# Fitting a helical minibinder to a staphylococcal BRCT domain

How do you cover exposed hydrocarbon while also satisfying the charges and backbone groups next to it? That was the problem posed by this site on a BRCT domain-containing protein from Staphylococcus aureus, where a proline, a leucine and phenylalanines lead into a polar, lysine-rich surface. All structures here were computed, so every effect on binding is a prediction and not a measurement.

Target sequence: SKYSNSPTKLFDSGFQKIHMKISEINKIEVESVIPILKDKNVVFTGKFDTEKQDLMILTRKKGAYIRSDVTAKTDILVEGVQDDKYKDVNGLVSKQRKAREYVGNGAKIQFLNEEDLINLIKE

Starting binder, 90 residues: MELSPEEIARLQAAIRRNLDFLDALRERGLFDDGPTPEEVRRYKAALATMSPADLVRFVDILQEIIDAVMEQLDDDEAEDMRRLRRRLAQ

Here is the predicted structure of the unmutated complex.
């Protein structure tokens, strides 16, 4: 038989809070749809006071789809605090530059901070 | 499950590298879930006595955790961590 100190037991106790893949988040059942979020492609960047994954899950439950990267199809970029070491000369990180490039080419991307998002989800 | 000694050693080495990488992510504020540093030390100590089935399961679980964390990182952070991961794999 296996020893009682097998790491398998520690797996169960330690892995309940493991980060989900975005594909797994998008499989979570929608609970109540908020029109501004319904079927929207939402990307997150930076650090948040709330755990980023928790924000993603809440946003998914309101009808949005979470995406890992900014594309021409992106509807919303949720911006947290950015690490200065990754900022370019304009103070922007990669996802922010990419989003602004798409907006400059005609895309309609809405920019929200954490407070904006939480206020929408609460409504 | 029947694995050769070489396959077992490869699984153990892969697990050790991935645990080191999770510690590196944690040190940089990019990972705050389990396994904790204490759990990492315990897992490393247990690798020699872990069954082949548990080794395979452990590799799979660690790969899932790392993939999920890396997917959520911003592009610049992810690139820095990929470089670090390559260094740790040597």
């Amino acid at each position: 038989s296996k020893y009682s100190n097998s790491p398998t037991k520690l797996f169960d106790s330690g892995f309940q809070k493991i980060h989900m893949k975005i594909s797994e988040i998008n499989k979570i059942e929608v609970e109540s749809v908020i029109p501004i979020l319904k079927d929207k492609n939402v990307v997150f960047t930076g650090k948040f006071d709330t755990e980023k994954q928790d924000l993603m899950i809440l946003t998914r439950k309101k009808g949005a789809y979470i995406r890992s990267d900014v594309t021409a199809k992106t509807d919303i970029l949720v911006e947290g605090v950015q690490d200065d070491k990754y900022k370019d000369v304009n103070g922007l990180v990669s996802k922010q530059r990419k989003a602004r490039e798409y907006v400059g080419n005609g895309a309609k991307i809405q920019f929200l901070n954490e407070e904006d998002l939480i206020n929408l989800i609460k409504e | 499950m029947e694995l050769s000694p070489e396959e077992i050693a490869r699984l153990q080495a892969a697990i050790r590298r991935n645990l080191d990488f999770l510690d590196a992510l944690r040190e940089r504020g990019l990972f705050d879930d389990g396994p904790t540093p204490e759990e990492v030390r315990r897992y490393k100590a247990a690798l020699a006595t872990m069954s082949p089935a548990d080794l395979v399961r452990f590799v799979d679980i660690l790969q899932e955790i790392i993939d999920a964390v890396m997917e959520q990182l911003d592009d610049d952070e992810a690139e820095d961590m990929r470089r670090l991961r390559r260094r740790l794999a040597q």

Initially, the binder's third helix lay across target F11, F15 and H19, while its acidic stretch from D74 to D80 faced target K47, Y86, S94 and K95. Each mutant was built on the running best and compared with it.

## L73I and E77F

Binder L73 grazed target K95, while E77 formed a salt bridge with target K47 and leaned on Y86. Once this variant was adopted, the binder was predicted to bind more loosely. No reliable pose emerged. Losing the salt bridge is a plausible cause, but the two mutations cannot be separated.

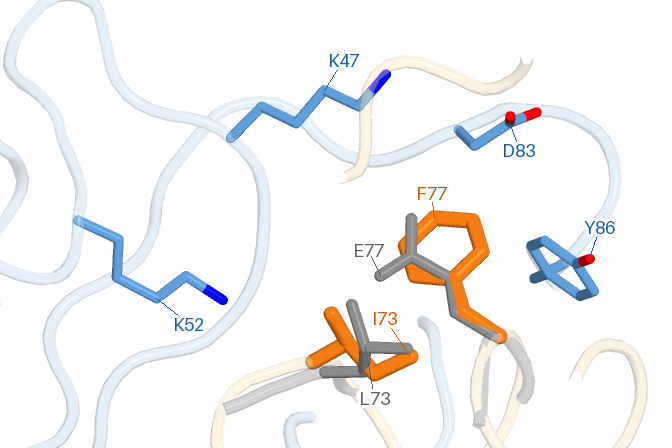
E77F and L73I near target K47, K52, D83 and Y86, with old side chains gray, new ones orange and target residues blue. In every panel, a dashed line is a polar contact in that particular model; a bond that most other predictions lack is treated as absent in the text.

## D75E and D76I

Binder D75 hydrogen-bonded to target S94, close to the like-charged D69; D76 touched target Y86 and bonded to the S94 backbone. Owing to these mutations, the modelled complex weakened greatly. Its geometry was uncertain. Lengthening one carboxylate and replacing the other with hydrocarbon may have disrupted the bonding around S94.

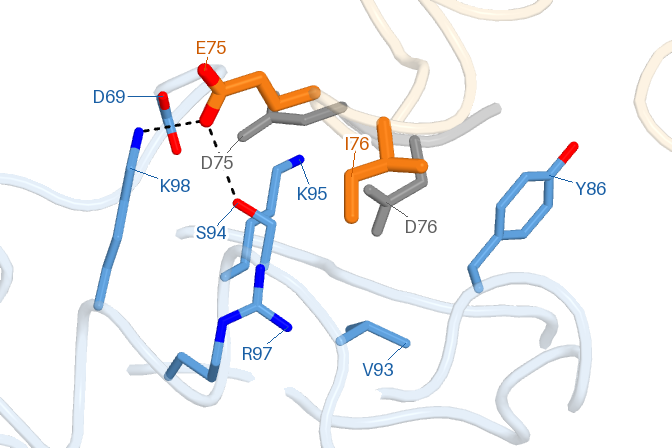
D75E and D76I with target D69, Y86, S94 and K95.

## A46Q

Binder A46, in the second helix, had no persistent target contact. In terms of binding, A46Q presumably left the binder on par with the running best. The glutamine only brushed target P7, suggesting a peripheral position. Elsewhere, binder F31 met target H19, and D76 lost its bond to the target S94 backbone.

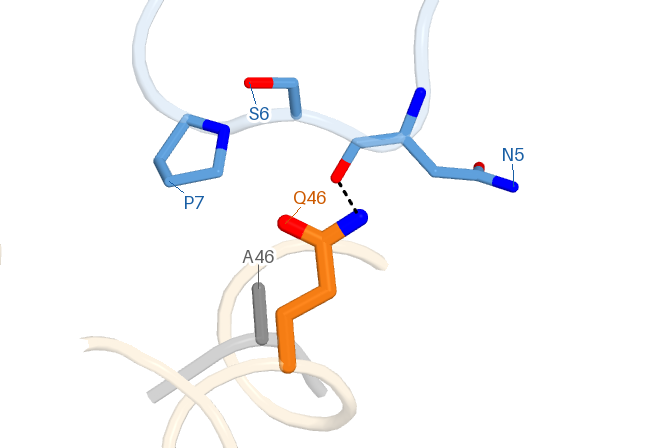
A46Q beside target N5, S6 and P7.

## G34V and F58L

Binder G34, in a loop, skimmed target F15, and F58 in the third helix rested on target F11. In the presence of both mutations, predicted binding appeared unaffected. V34 settled against target F15 and Q16, while L58 made no lasting contact. A gain might have offset a loss, or neither mattered much.

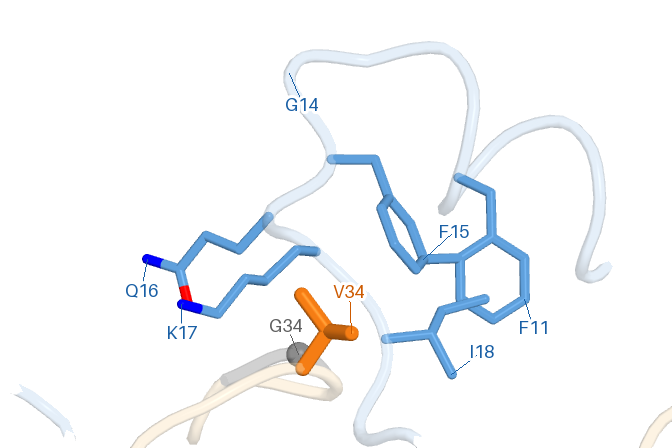
G34V among target F11, F15, Q16 and K17.

## T49E

Binder T49, in the second helix, lightly touched target K2 and Y3. With T49E adopted, the binder was expected to bind as before. The glutamate merely grazed K2 without forming a salt bridge, and exposed charges at an interface's edge often contribute little.

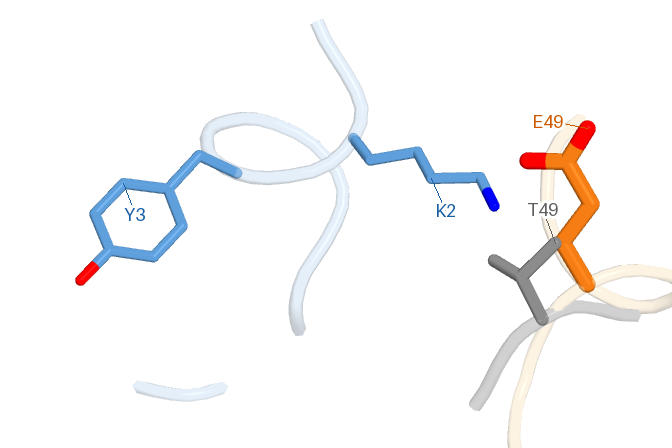
T49E near target K2 and Y3.

## I61T

Binder I61, in the third helix, lay against target F11 and F15. After I61T, the modelled complex held together about as before. Threonine contacted target L10 and F11, so its methyl group may have preserved enough packing despite the added hydroxyl.

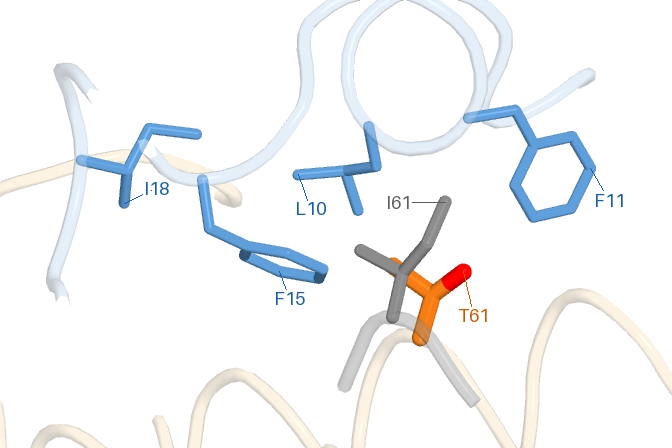
I61T with target L10, F11, F15 and I18.

## R42K and F58I

Binder R42 brushed target L10, and F58 sat against target F11. For binding, this pair presumably made the mutant comparable to the running best. K42 had no regular partner, while I58 still reached F11. An aliphatic side chain apparently sufficed there.

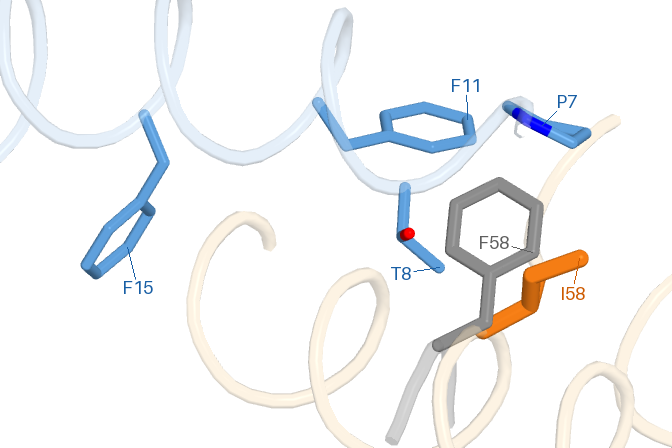
F58I beside target P7, T8, F11 and F15.

## A46Q and D74G

Binder A46 had no stable contact, whereas loop residue D74 hydrogen-bonded to target T45 and the G46 backbone and formed a salt bridge with K95. With both mutations present, predicted binding appeared diminished. The mutant could not be placed with confidence. Since A46Q alone had been neutral, D74G was the likely cause: glycine removes the carboxylate and makes the loop more flexible.

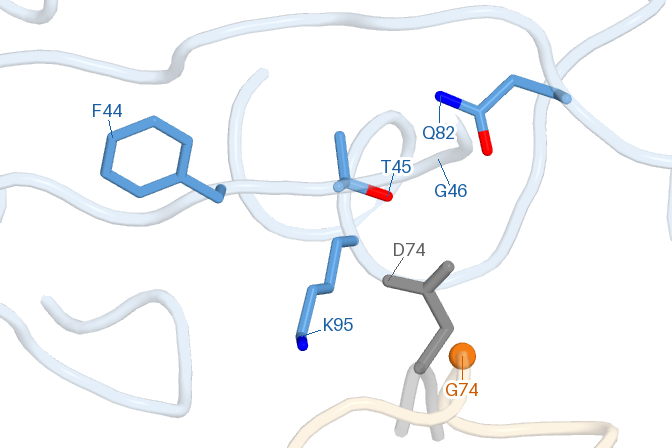
D74G with target T45, G46, Q82 and K95.

## G34Q and F58L

Binder G34 made glancing contact with target F15, and F58 leaned on target F11. Once these mutations were introduced, the binder was predicted to hold the target as before. Q34 lay against F15, and L58 touched target P7. As with valine, extra contact from position 34 brought no evident net benefit.

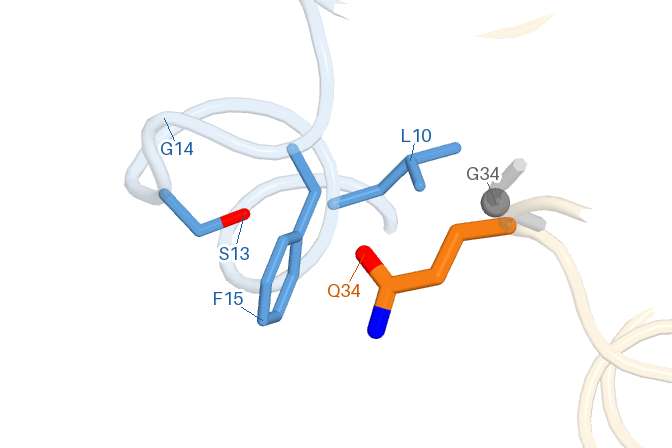
G34Q near target L10, S13, G14 and F15.

## F58L

This mutant changed only binder F58, the ring against target F11. With F58L, the computed complex stayed about as stable. Leucine kept the F11 contact, although binder D54 lost its hydrogen bond to target S6. This strengthened the inference that position 58 did not need an aromatic ring.

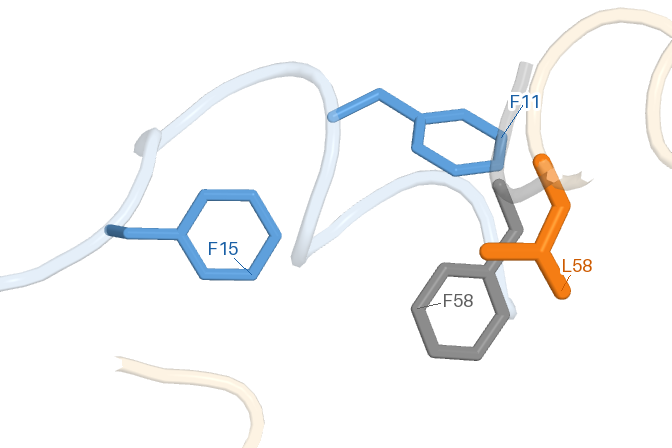
F58L facing target F11 and F15.

## R57Y

Binder R57, in the third helix, touched target F11 and formed a salt bridge with D12. In binding terms, R57Y presumably matched the running best. Tyrosine retained the F11 contact without the ion pair, suggesting that the bridge was dispensable or that the ring compensated.

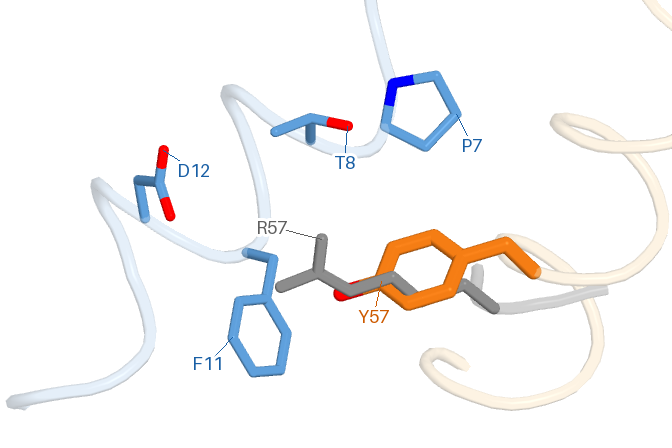
R57Y with target P7, T8, F11 and D12.

## E71D

Binder E71, late in the third helix, rested against target I22 and hydrogen-bonded to its backbone. In the presence of E71D, predicted binding appeared enhanced, and this mutant became the running best. Aspartate kept the backbone bond and now lay against target K21. With one methylene fewer, it may have given up less flexibility to make the same bond.

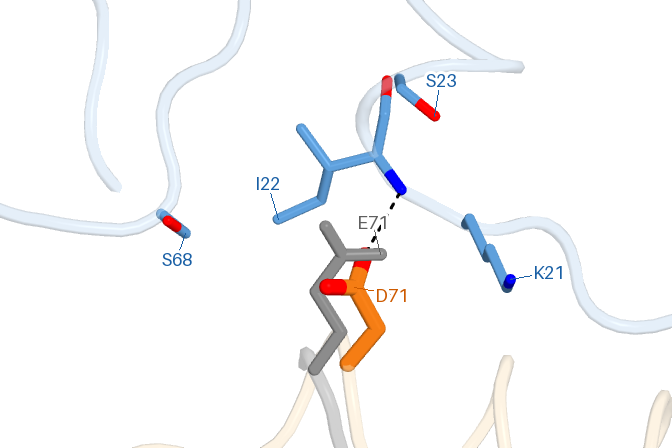
E71D beside target K21, I22 and S23.

## D32S and L47A

Binder loop residue D32 sat near the like-charged target E51; L47, in the second helix, had no consistent target contact. Once this variant was adopted, the binder was predicted to bind more tightly, so both mutations were carried forward.

S32 just grazed E51, and A47 remained out of contact. The gain came even though binder R57 lost touch with target F11, and I61 with F15. Relief of charge repulsion is an attractive explanation, but an indirect effect of L47A cannot be excluded.

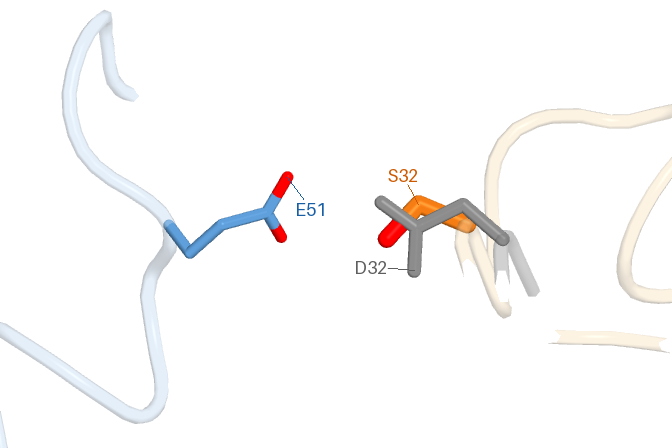
D32S opposite target E51.

## D33N and P52D

Binder D33 skimmed target F15, while P52, in the third helix, rested on target Y3. Following these mutations, the modelled complex stayed about as strong. N33 brushed target K9, I18 and E51, and D52 had no steady partner. Binder E39 gained a salt bridge with target K9 while Y43 left F15, so the rearrangements may have balanced out.

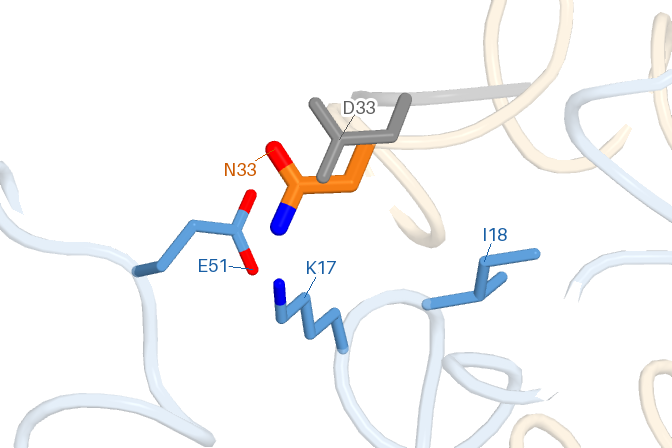
D33N near target K17, I18 and E51.

## F31D and D74N

Binder loop residue F31 lay against target H19, and D74 linked target T45, G46 and K95. In terms of binding, this pair presumably made the mutant far inferior to the running best. No trustworthy pose resulted. Asparagine cannot form the salt bridge, and aspartate puts charge where a hydrophobic ring had been; either could have been responsible.

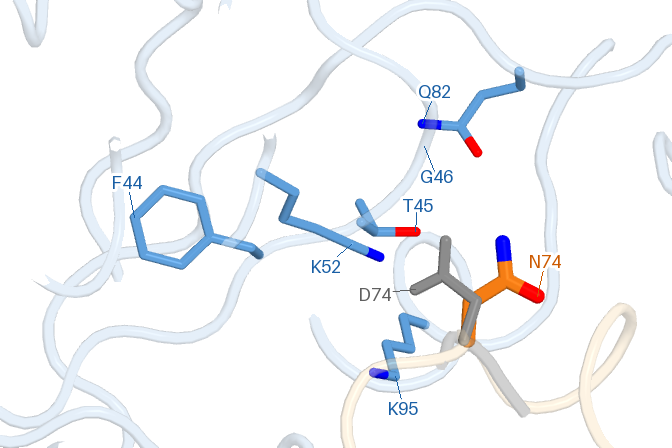
D74N with target T45, G46, K52 and K95.

## Y43E

Binder Y43, in the second helix, covered target L10 and F15 and hydrogen-bonded to the L10 backbone. In the presence of Y43E, predicted binding appeared unchanged. The pose shifted, with glutamate bonding to target T8 and the backbone of K9 and L10, and binder E39 pairing with K9. These polar contacts may have made up for the lost ring.

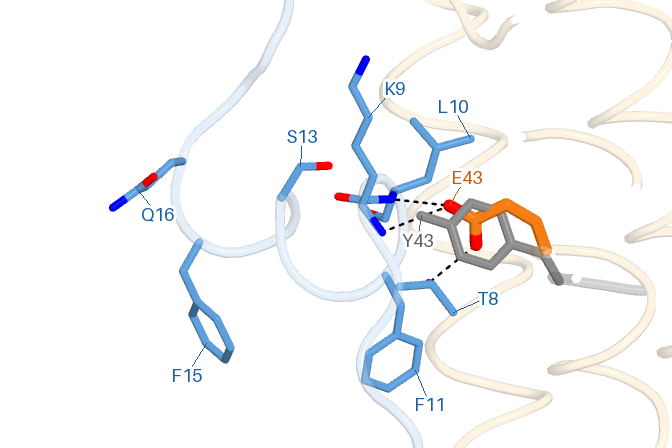
Y43E among target T8, K9, L10 and F15.

## F31M

Binder F31 contacted target H19. With F31M adopted, the binder was predicted to bind much more tightly, making this the running best. Methionine reached both target F15 and H19, and neighbouring binder D33 gained hydrogen bonds to target H19 and the K17 backbone. A flexible, unbranched hydrophobe probably fitted better than the rigid ring and let the loop settle.

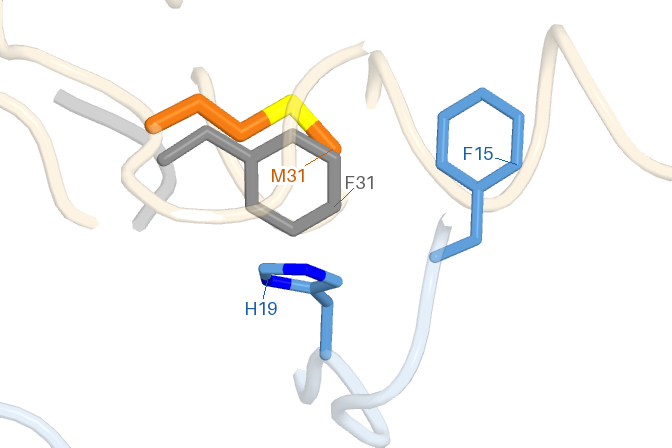
F31M against target F15 and H19.

## L73R

Binder L73, in the loop before the fourth helix, only grazed target K95. Owing to L73R, the modelled complex weakened sharply. Arginine placed a positive charge near target K47, and binder D33 lost its contacts with target K17. Repulsion likely contributed, though leucine may also have supported the loop's shape, which would fit the earlier setback involving L73I.

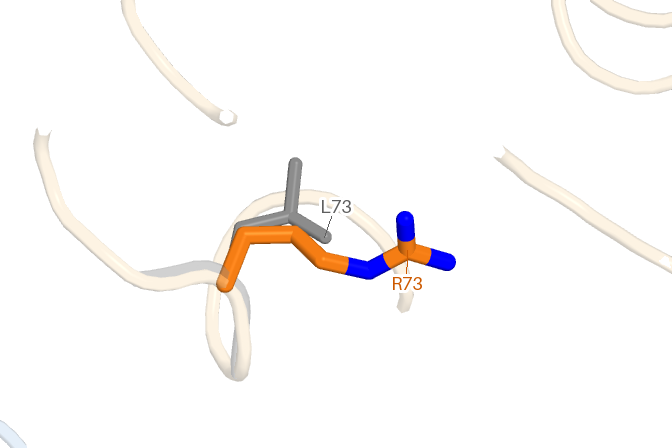
L73R, with no target residue close enough to be drawn.

## The resulting design

The best design combined E71D, D32S, L47A and F31M. It was predicted to bind far better than the start, with a confidently modelled interface.

Final sequence: MELSPEEIARLQAAIRRNLDFLDALRERGLMSDGPTPEEVRRYKAAAATMSPADLVRFVDILQEIIDAVMDQLDDDEAEDMRRLRRRLAQ

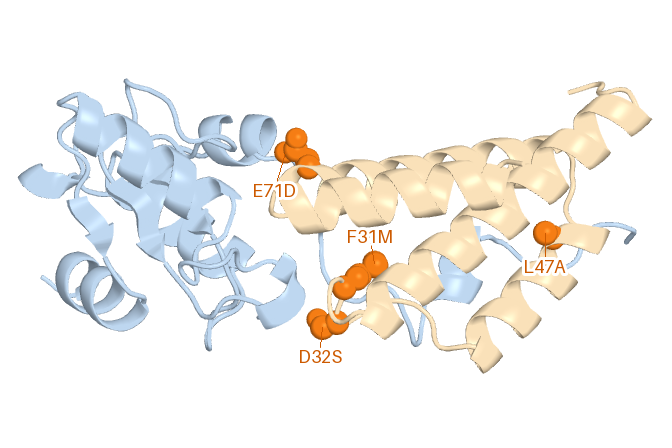
The whole final complex, with the target pale blue, the binder pale orange and side chains that differ from the start as orange spheres.

## What this target wants

The predictions favor hydrophobic cover over target P7, L10, F11, F15 and H19. Methionine at binder position 31 gave the clearest gain, joining L22, P35, L62 and I65 around target F15. Binder positions 43, 57, 58 and 61 were more forgiving, and none required an aromatic ring. Changes at 34, 46 and 49 offered no net advantage.

On the polar side, the models favor a short carboxylate at binder 71 for the target I22 backbone, and aspartate at 74 for target T45, G46 and K95. Binder Q72 bonded to target M20, K52 and Q53, but was never varied. The acids at binder 75 to 77, facing target S94, Y86 and K47, look worth keeping, although they were changed only in paired mutations. So does neutral S32 opposite target E51, together with A47.

Above all, the predictions argue against stripping negative charge from binder 74 to 77, or replacing binder L73 with a positive side chain beside the target's lysines.